The target is bis(5'-adenosyl)-triphosphatase from Agaricomycetes.

Target sequence: MMTALFFSTIEVTRQAFYRNALSYAIVNLKPIVPGHVLVIPTRPVLRLADLSPPELSSLMSAVQHVGKVVEHAYGADGLTIACQDGKAAGQTVPHVHFHLLPRRLQREPFANNDEIYPALEQAEGTLAHDMQSSQVPTAFKPEHTKPQPIKVDADEDRKPRTMEDMEKEALWLKTFFAE

Starting binder: SVIKIMVDFLAYLLERAGMEEDAERVERAYEMGDDELMRFLEELLRRVDEDSDEAIQVKNILKRLRRRQ

Modelled complex:
């Protein structure tokens, strides 16, 4: 039986696939590359500077271990690892989190390495809103989850996946840690 | 079982790719046993993009099934 996990005030227990002493990792609602995950300290610490040394050690050990696993599981050749520490850097959820982004030498979704950073900035910018939206049940409902989509028609419209979808990915990722 | 977890995730990926009938077929093939699952997965691998997430998962499942023999 698992203790519930909260990213800020949003329960993320079903998205989680890894826990160590003082941190955990979750799959994303809107990953920008295959294997885009978050590594998060269990205590809802606002800034990196507020972590205790044991918390920092646990967190960076998780970044290292989870990073190795997602790089392998998604057939990647490396990682972009990013933390936007503070509002001035673009932090939108008041809880330390590292983005881990598997990167490929071939068939990479971003033609230039630099193209991932605007996408990451946009994903971080909507993270809080997207997490709140994921708490709305999606079974047997139309694709309209809001009364008025701002919408455009033909552009990169990334629909959020469901909690059930994220749970399937989390369960799969858990199998890489069972040894 | 780990293979069941992998099959469930593959079915999800197939649904997202618009291959909903194949998602149902892989779940049914799992229920029919390892030989039927392997046969379906080998056929499916010929139809999906080699670099797709689906192809990666098909190869992962086949690798585990072949080790059980």
């Amino acid at each position: 039986m698992m203790t519930a996990l909260f990213f800020s005030t949003i329960e993320v227990t079903r998205q989680a696939f890894y826990r160590n002493a003082l941190s955990y990792a979750i799959v994303n609602l809107k990953p920008i590359v295959p294997g885009h995950v978050l590594v998060i300290p269990t205590r809802p610490v606002l800034r990196l500077a507020d972590l205790s040394p044991p918390e920092l050690s646990s967190l960076m050990s998780a970044v290292q271990h989870v990073g190795k696993v997602v790089e392998h599981a998604y057939g990647a050749d490396g990682l972009t690892i990013a933390c936007q520490d503070g509002k001035a850097a673009g932090q939108t959820v008041p809880h330390v989190h590292f983005h881990l982004l598997p990167r490929r030498l071939q068939r990479e979704p971003f033609a230039n390495n630099d193209e991932i950073y605007p996408a990451l900035e946009q994903a971080e910018g909507t993270l809080a809103h997207d997490m709140q939206s994921s708490q709305v049940p999606t079974a047997f409902k139309p694709e309209h989850t809001k009364p008025q989509p701002i919408k455009v028609d033909a552009d990169e419209d990334r629909k959020p996946r469901t909690m059930e979808d994220m749970e399937k990915e989390a369960l799969w990722l858990k199998t890489f840690f069972a040894e | 079982s780990v293979i069941k977890i992998m099959v469930d995730f593959l079915a999800y990926l197939l649904e997202r790719a618009g291959m909903e009938e194949d998602a149902e077929r892989v779940e049914r093939a799992y229920e029919m046993g390892d030989d039927e699952l392997m046969r379906f997965l080998e056929e499916l691998l010929r139809r999906v993009d080699e670099d797709s997430d689906e192809a990666i998962q098909v190869k992962n499942i086949l690798k585990r099934l072949r080790r059980r023999q």

Every structure and effect described here comes from a computed model of the complex, and none has been measured.

## Trial 1: D8Q

The starting binder is the first template, the design that a mutation is made on and compared with. The model cannot place it reliably on the target, so Asp8, in its first helix, has no known partner. D8Q swaps the acid for a neutral amide and is expected to reduce affinity. The placement stays uncertain, leaving no contacts to explain the loss.

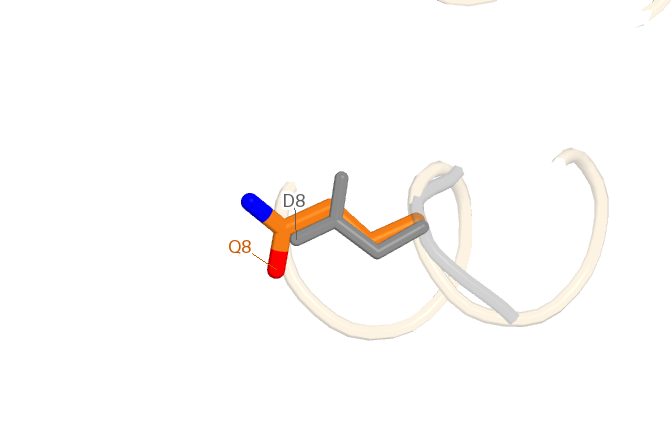
D8Q, with no target residue near enough to draw; close-ups show the old side chain in gray, the new one in orange and target residues in blue. The close-ups each come from a single predicted structure, whose polar contacts are dashed; some don't hold up in repeat predictions, and the text doesn't count them.

## Trial 2: V2R

V2R puts a long, positive side chain near the start of helix 1, where the small Val2 has no established contacts. Predicted affinity hardly moves. The binder still has no settled position, and the template stays as it is.

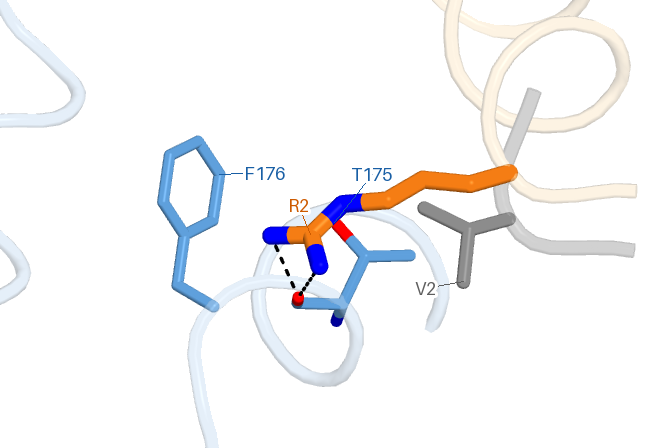
V2R with the target's Thr175 and Phe176.

## Trial 3: D51N

Asp51 sits in a binder loop, with no partner that can be assigned yet. D51N keeps its shape but removes its charge. No real change in affinity is expected, and the docking remains unresolved.

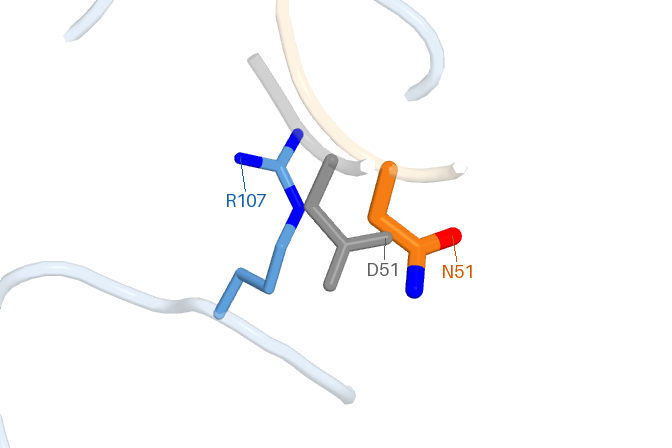
D51N with the target's Arg107.

## Trial 4: D8R

D8R reverses the charge of the binder's Asp8, whose contacts are unknown. This is expected to reduce affinity, and no dependable pose emerges. Since glutamine and arginine both fare worse, the negative charge may be useful, perhaps within the binder itself.

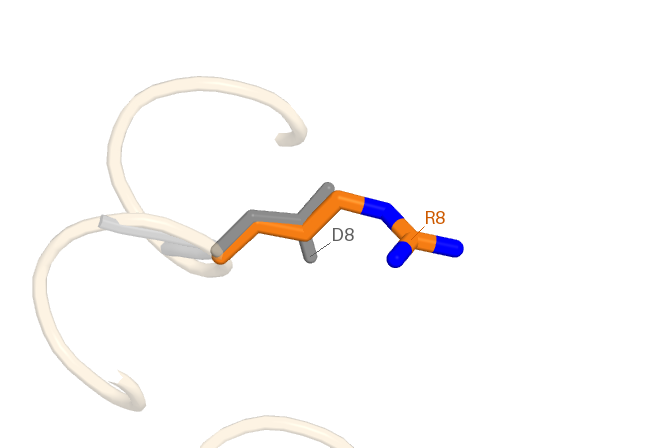
D8R, with the old binder overlaid on the new pose and no target residue near enough to draw.

## Trial 5: V58I

V58I adds one carbon to Val58, a residue in the binder's helix 4 with no defined target contact. The modelled affinity is about the same. The two side chains are chemically close, and neither gives a trustworthy complex.

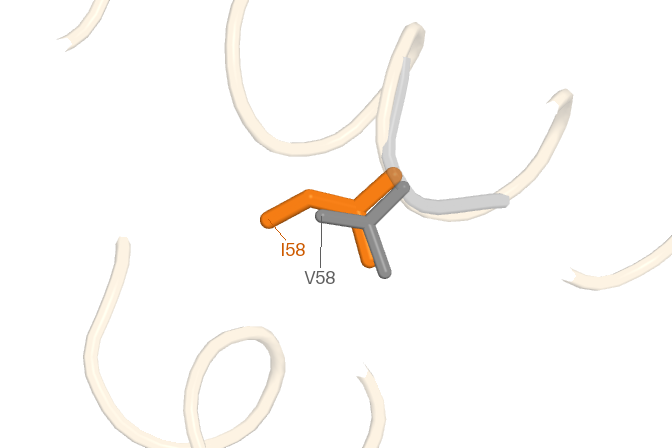
V58I, with no target residue within drawing range.

## Trial 6: R16Y

R16Y replaces the flexible, positive Arg16 in helix 1 with an aromatic ring. What the arginine touches is unclear at this stage. A reduction in affinity is expected, but the mutant's position is also too uncertain to show why.

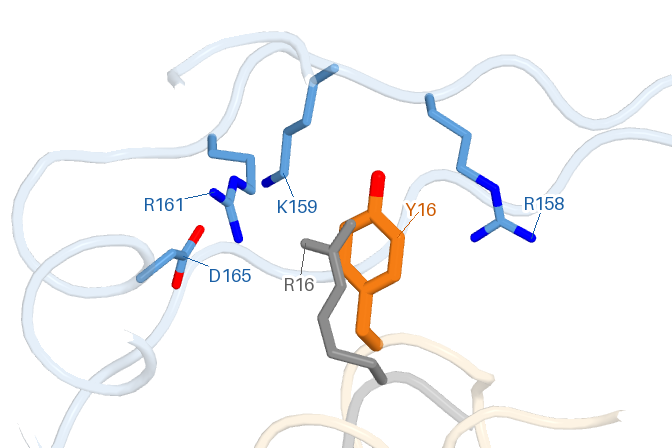
R16Y with the target's Arg158, Lys159, Arg161 and Asp165.

## Trial 7: F9I

Phe9, also in helix 1, has no reliable partner so far, and F9I trades its ring for a smaller, branched side chain. Predicted affinity falls. Losing a broad, flat packing surface could be the cause, though there is no firm pose to confirm it.

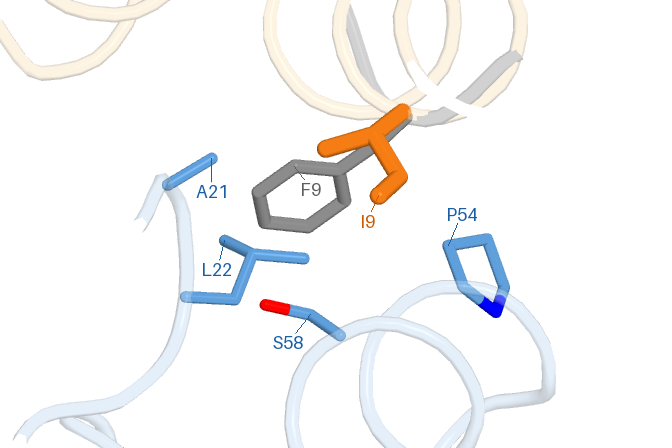
F9I, with the old binder overlaid on the new pose, beside the target's Ala21, Leu22, Pro54 and Ser58.

## Trial 8: R16N

R16N puts a short, polar amide in place of the binder's Arg16, whose partners are still undetermined. It is expected to reduce affinity, and the binder remains unplaced. Tyrosine and asparagine have little in common, so the shared loss may reflect arginine's missing charge or reach.

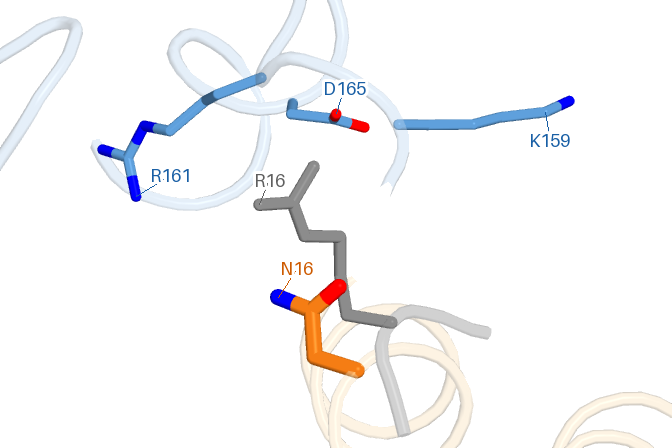
R16N with the target's Lys159, Arg161 and Asp165.

## Trial 9: I5L

I5L moves the branch point of a hydrophobic side chain in helix 1, where Ile5 has no confirmed contacts. The model predicts reduced affinity. The two residues are the same size, so shape may matter here, but the pose is too doubtful to say how.

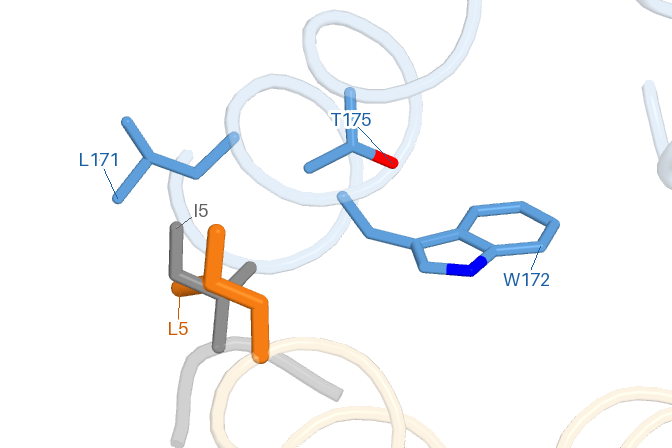
I5L with the target's Leu171, Trp172 and Thr175.

## Trial 10: N60H

N60H introduces an imidazole ring into helix 4 in place of Asn60, which has no assignable partner. The mutation is expected to enhance affinity greatly, and this design becomes the template.

The binder now takes up a well-defined position. Its His60 rests against the target's His72, Ala73 and Phe176 and forms a hydrogen bond to the backbone of Ala73. Histidine probably suits this spot because it offers both a flat face for aromatic neighbors and a polar nitrogen for the backbone.

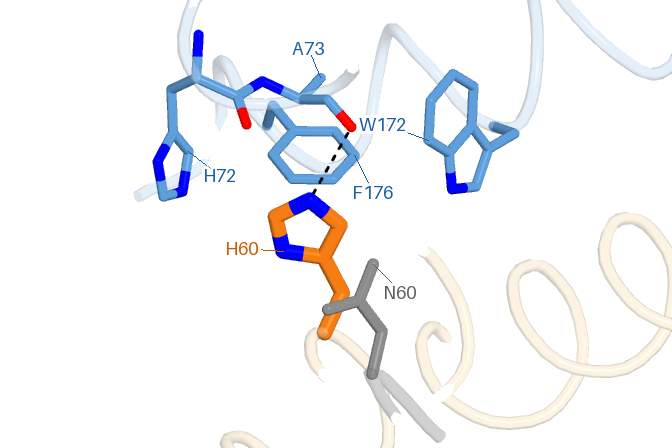
N60H with the target's His72, Ala73, Trp172 and Phe176.

## Trial 11: D51Y

In the new template, the binder's Asp51 lies against the target's Arg107 and forms a salt bridge with it, while its backbone hydrogen-bonds to the target's Arg104. D51Y exchanges the acid for a large aromatic residue. Affinity is expected to be enhanced, and the mutation is carried forward.

Tyr51 keeps the backbone bond and packs against both Gln106 and Arg107 of the target. The salt bridge goes, as does a contact between the binder's Phe9 and the target's Lys168. Broader packing seems to outweigh these losses, perhaps because an exposed salt bridge competes with water and contributes little.

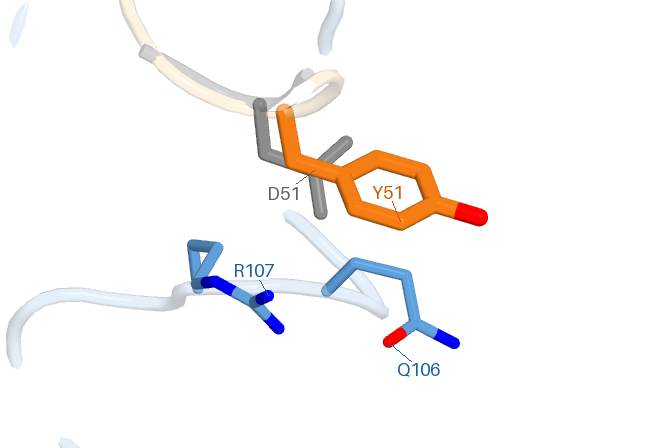
D51Y with the target's Gln106 and Arg107.

## Trial 12: F9Y

The binder's Phe9 now lies against Glu169 and Trp172 in a target helix. F9Y adds a hydroxyl to its ring. Expected affinity is essentially unchanged, so the template keeps phenylalanine.

Tyr9 retains both contacts and also reaches the target's Lys168. The ring common to both residues likely does the useful work, which would fit the earlier loss with isoleucine.

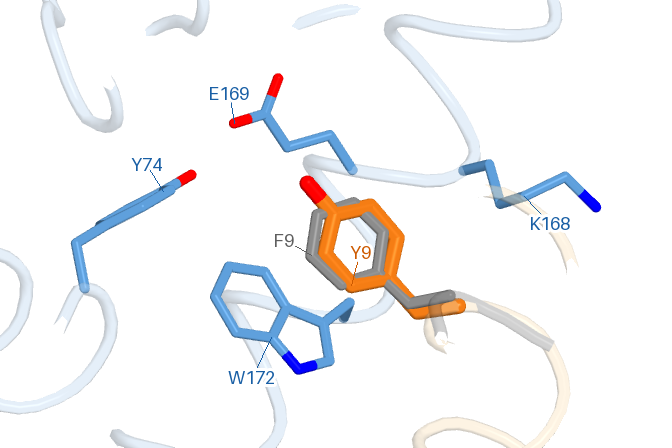
F9Y with the target's Tyr74, Lys168, Glu169 and Trp172.

## Trial 13: I56L

Ile56, in the binder's helix 4, sits against the target's Tyr74 and Gly75. I56L replaces it with its isomer. The swap is expected to reduce affinity and is dropped.

Leu56 touches the same two residues, but contacts disappear elsewhere. The binder's Met6 no longer meets the target's Trp172, and its Gln57 loses a hydrogen bond to the backbone of the target's Ala73. Leucine's different branching may shift how the binder seats.

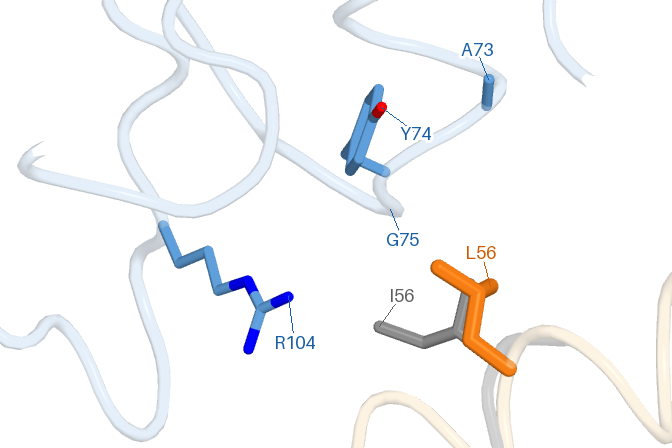
I56L with the target's Ala73, Tyr74, Gly75 and Arg104.

## Trial 14: M6H

Met6, in the binder's helix 1, touches only Trp172 on the target. M6H replaces its flexible, nonpolar chain with a polar ring. The prediction is enhanced affinity, and the mutation joins N60H and D51Y in the template.

His6 keeps the Trp172 contact, extends to the target's Thr175 and Phe176, and hydrogen-bonds to Thr175. A salt bridge also appears between the binder's Arg64 and the target's Glu179. As at position 60, the likely advantage is a ring that can pack among aromatic residues while pairing with a polar group.

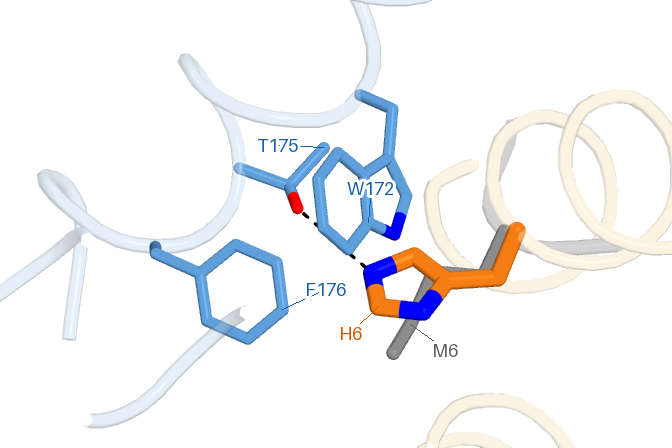
M6H with the target's Trp172, Thr175 and Phe176.

## Trial 15: H60L

The binder's His60 contacts the target's His72, Ala73 and Phe176, with a hydrogen bond to the Ala73 backbone. H60L makes the position purely hydrophobic. Reduced affinity is expected, so histidine stays.

Leu60 still meets Ala73 and Phe176, but it loses His72 and cannot form the side-chain hydrogen bond. The bridge from the binder's Arg64 to the target's Glu179 goes too. With both the polar asparagine and the greasy leucine falling short, this site appears to reward packing and hydrogen bonding together.

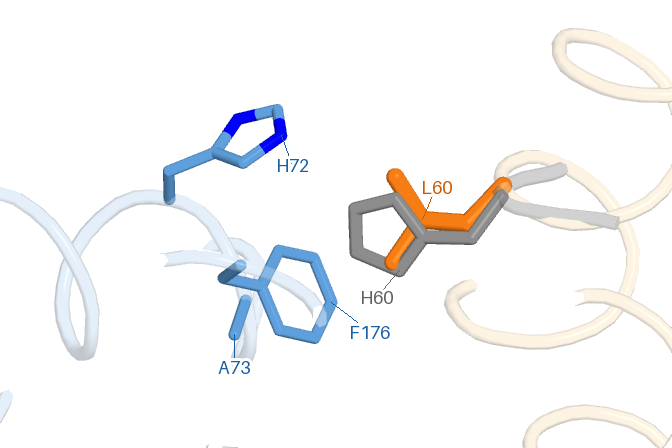
H60L with the target's His72, Ala73 and Phe176.

## Trial 16: F40Y

F40Y adds a hydroxyl to Phe40, a residue in the binder's helix 3 that makes no lasting contact with the target. The expected effect on affinity is negligible. Tyr40 does not engage the target either, which probably explains the indifference, and the template is unchanged.

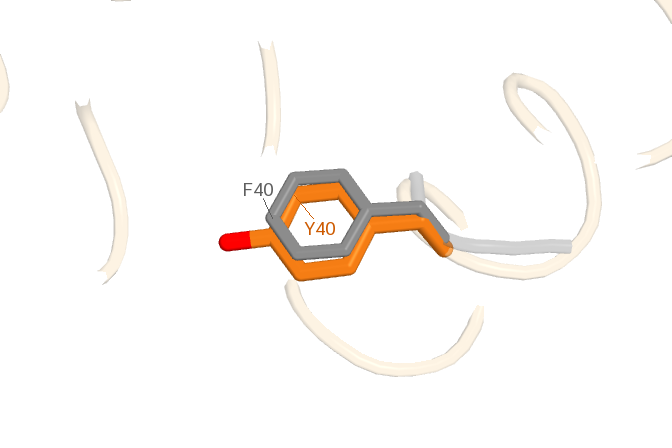
F40Y, with no target residue close enough to appear.

## The best design

The best design is M6H/D51Y/N60H. It has a confidently modelled interface and is expected to bind far more tightly than the starting binder.

Final sequence: SVIKIHVDFLAYLLERAGMEEDAERVERAYEMGDDELMRFLEELLRRVDEYSDEAIQVKHILKRLRRRQ

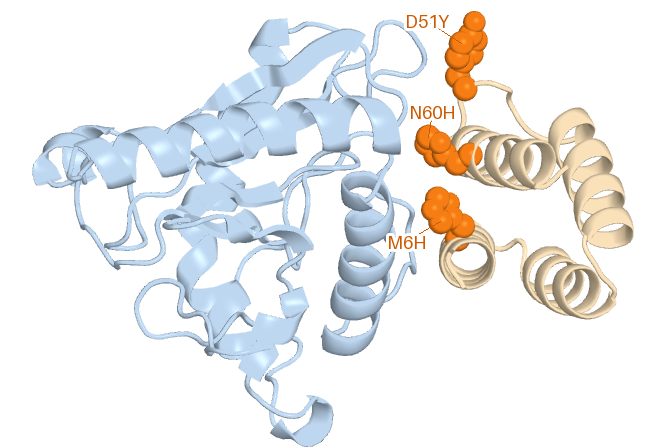
The whole final complex, with the target in pale blue, the binder in pale orange and the side chains that differ from the start as orange spheres.

## What this target wants

The predictions favor a binder that covers the target's helical surface around Trp172, Thr175 and Phe176, together with the neighboring stretch from His72 to Gly75. Histidines at binder positions 6 and 60 both pack against Phe176, and each adds a hydrogen bond, to Thr175 and the Ala73 backbone respectively. The binder's Gln57 links the two patches by hydrogen-bonding to Trp172 and the Ala73 backbone.

Around this center, the models prefer an aromatic ring at binder position 9, against the target's Glu169 and Trp172. They also prefer isoleucine at 5, against Leu171, Trp172 and Thr175, and at 56, against Tyr74 and Gly75. The binder's Val2 and Tyr12 extend the packing along the same target helix.

At the target's loops, tyrosine is favored at binder position 51, lying on Gln106 and Arg107, and arginine at 16, which hydrogen-bonds to the Lys159 backbone. Salt bridges pair the binder's Asp49, Asp53 and Arg64 with the target's Arg107, Arg104 and Glu179 respectively, although none of these three pairs is tested directly.

The predictions argue against leucine at binder positions 56 and 60. They also disfavor leucine at 5, isoleucine at 9, glutamine or arginine at 8, and tyrosine or asparagine at 16, though these comparisons come from designs with no reliable pose and are less secure.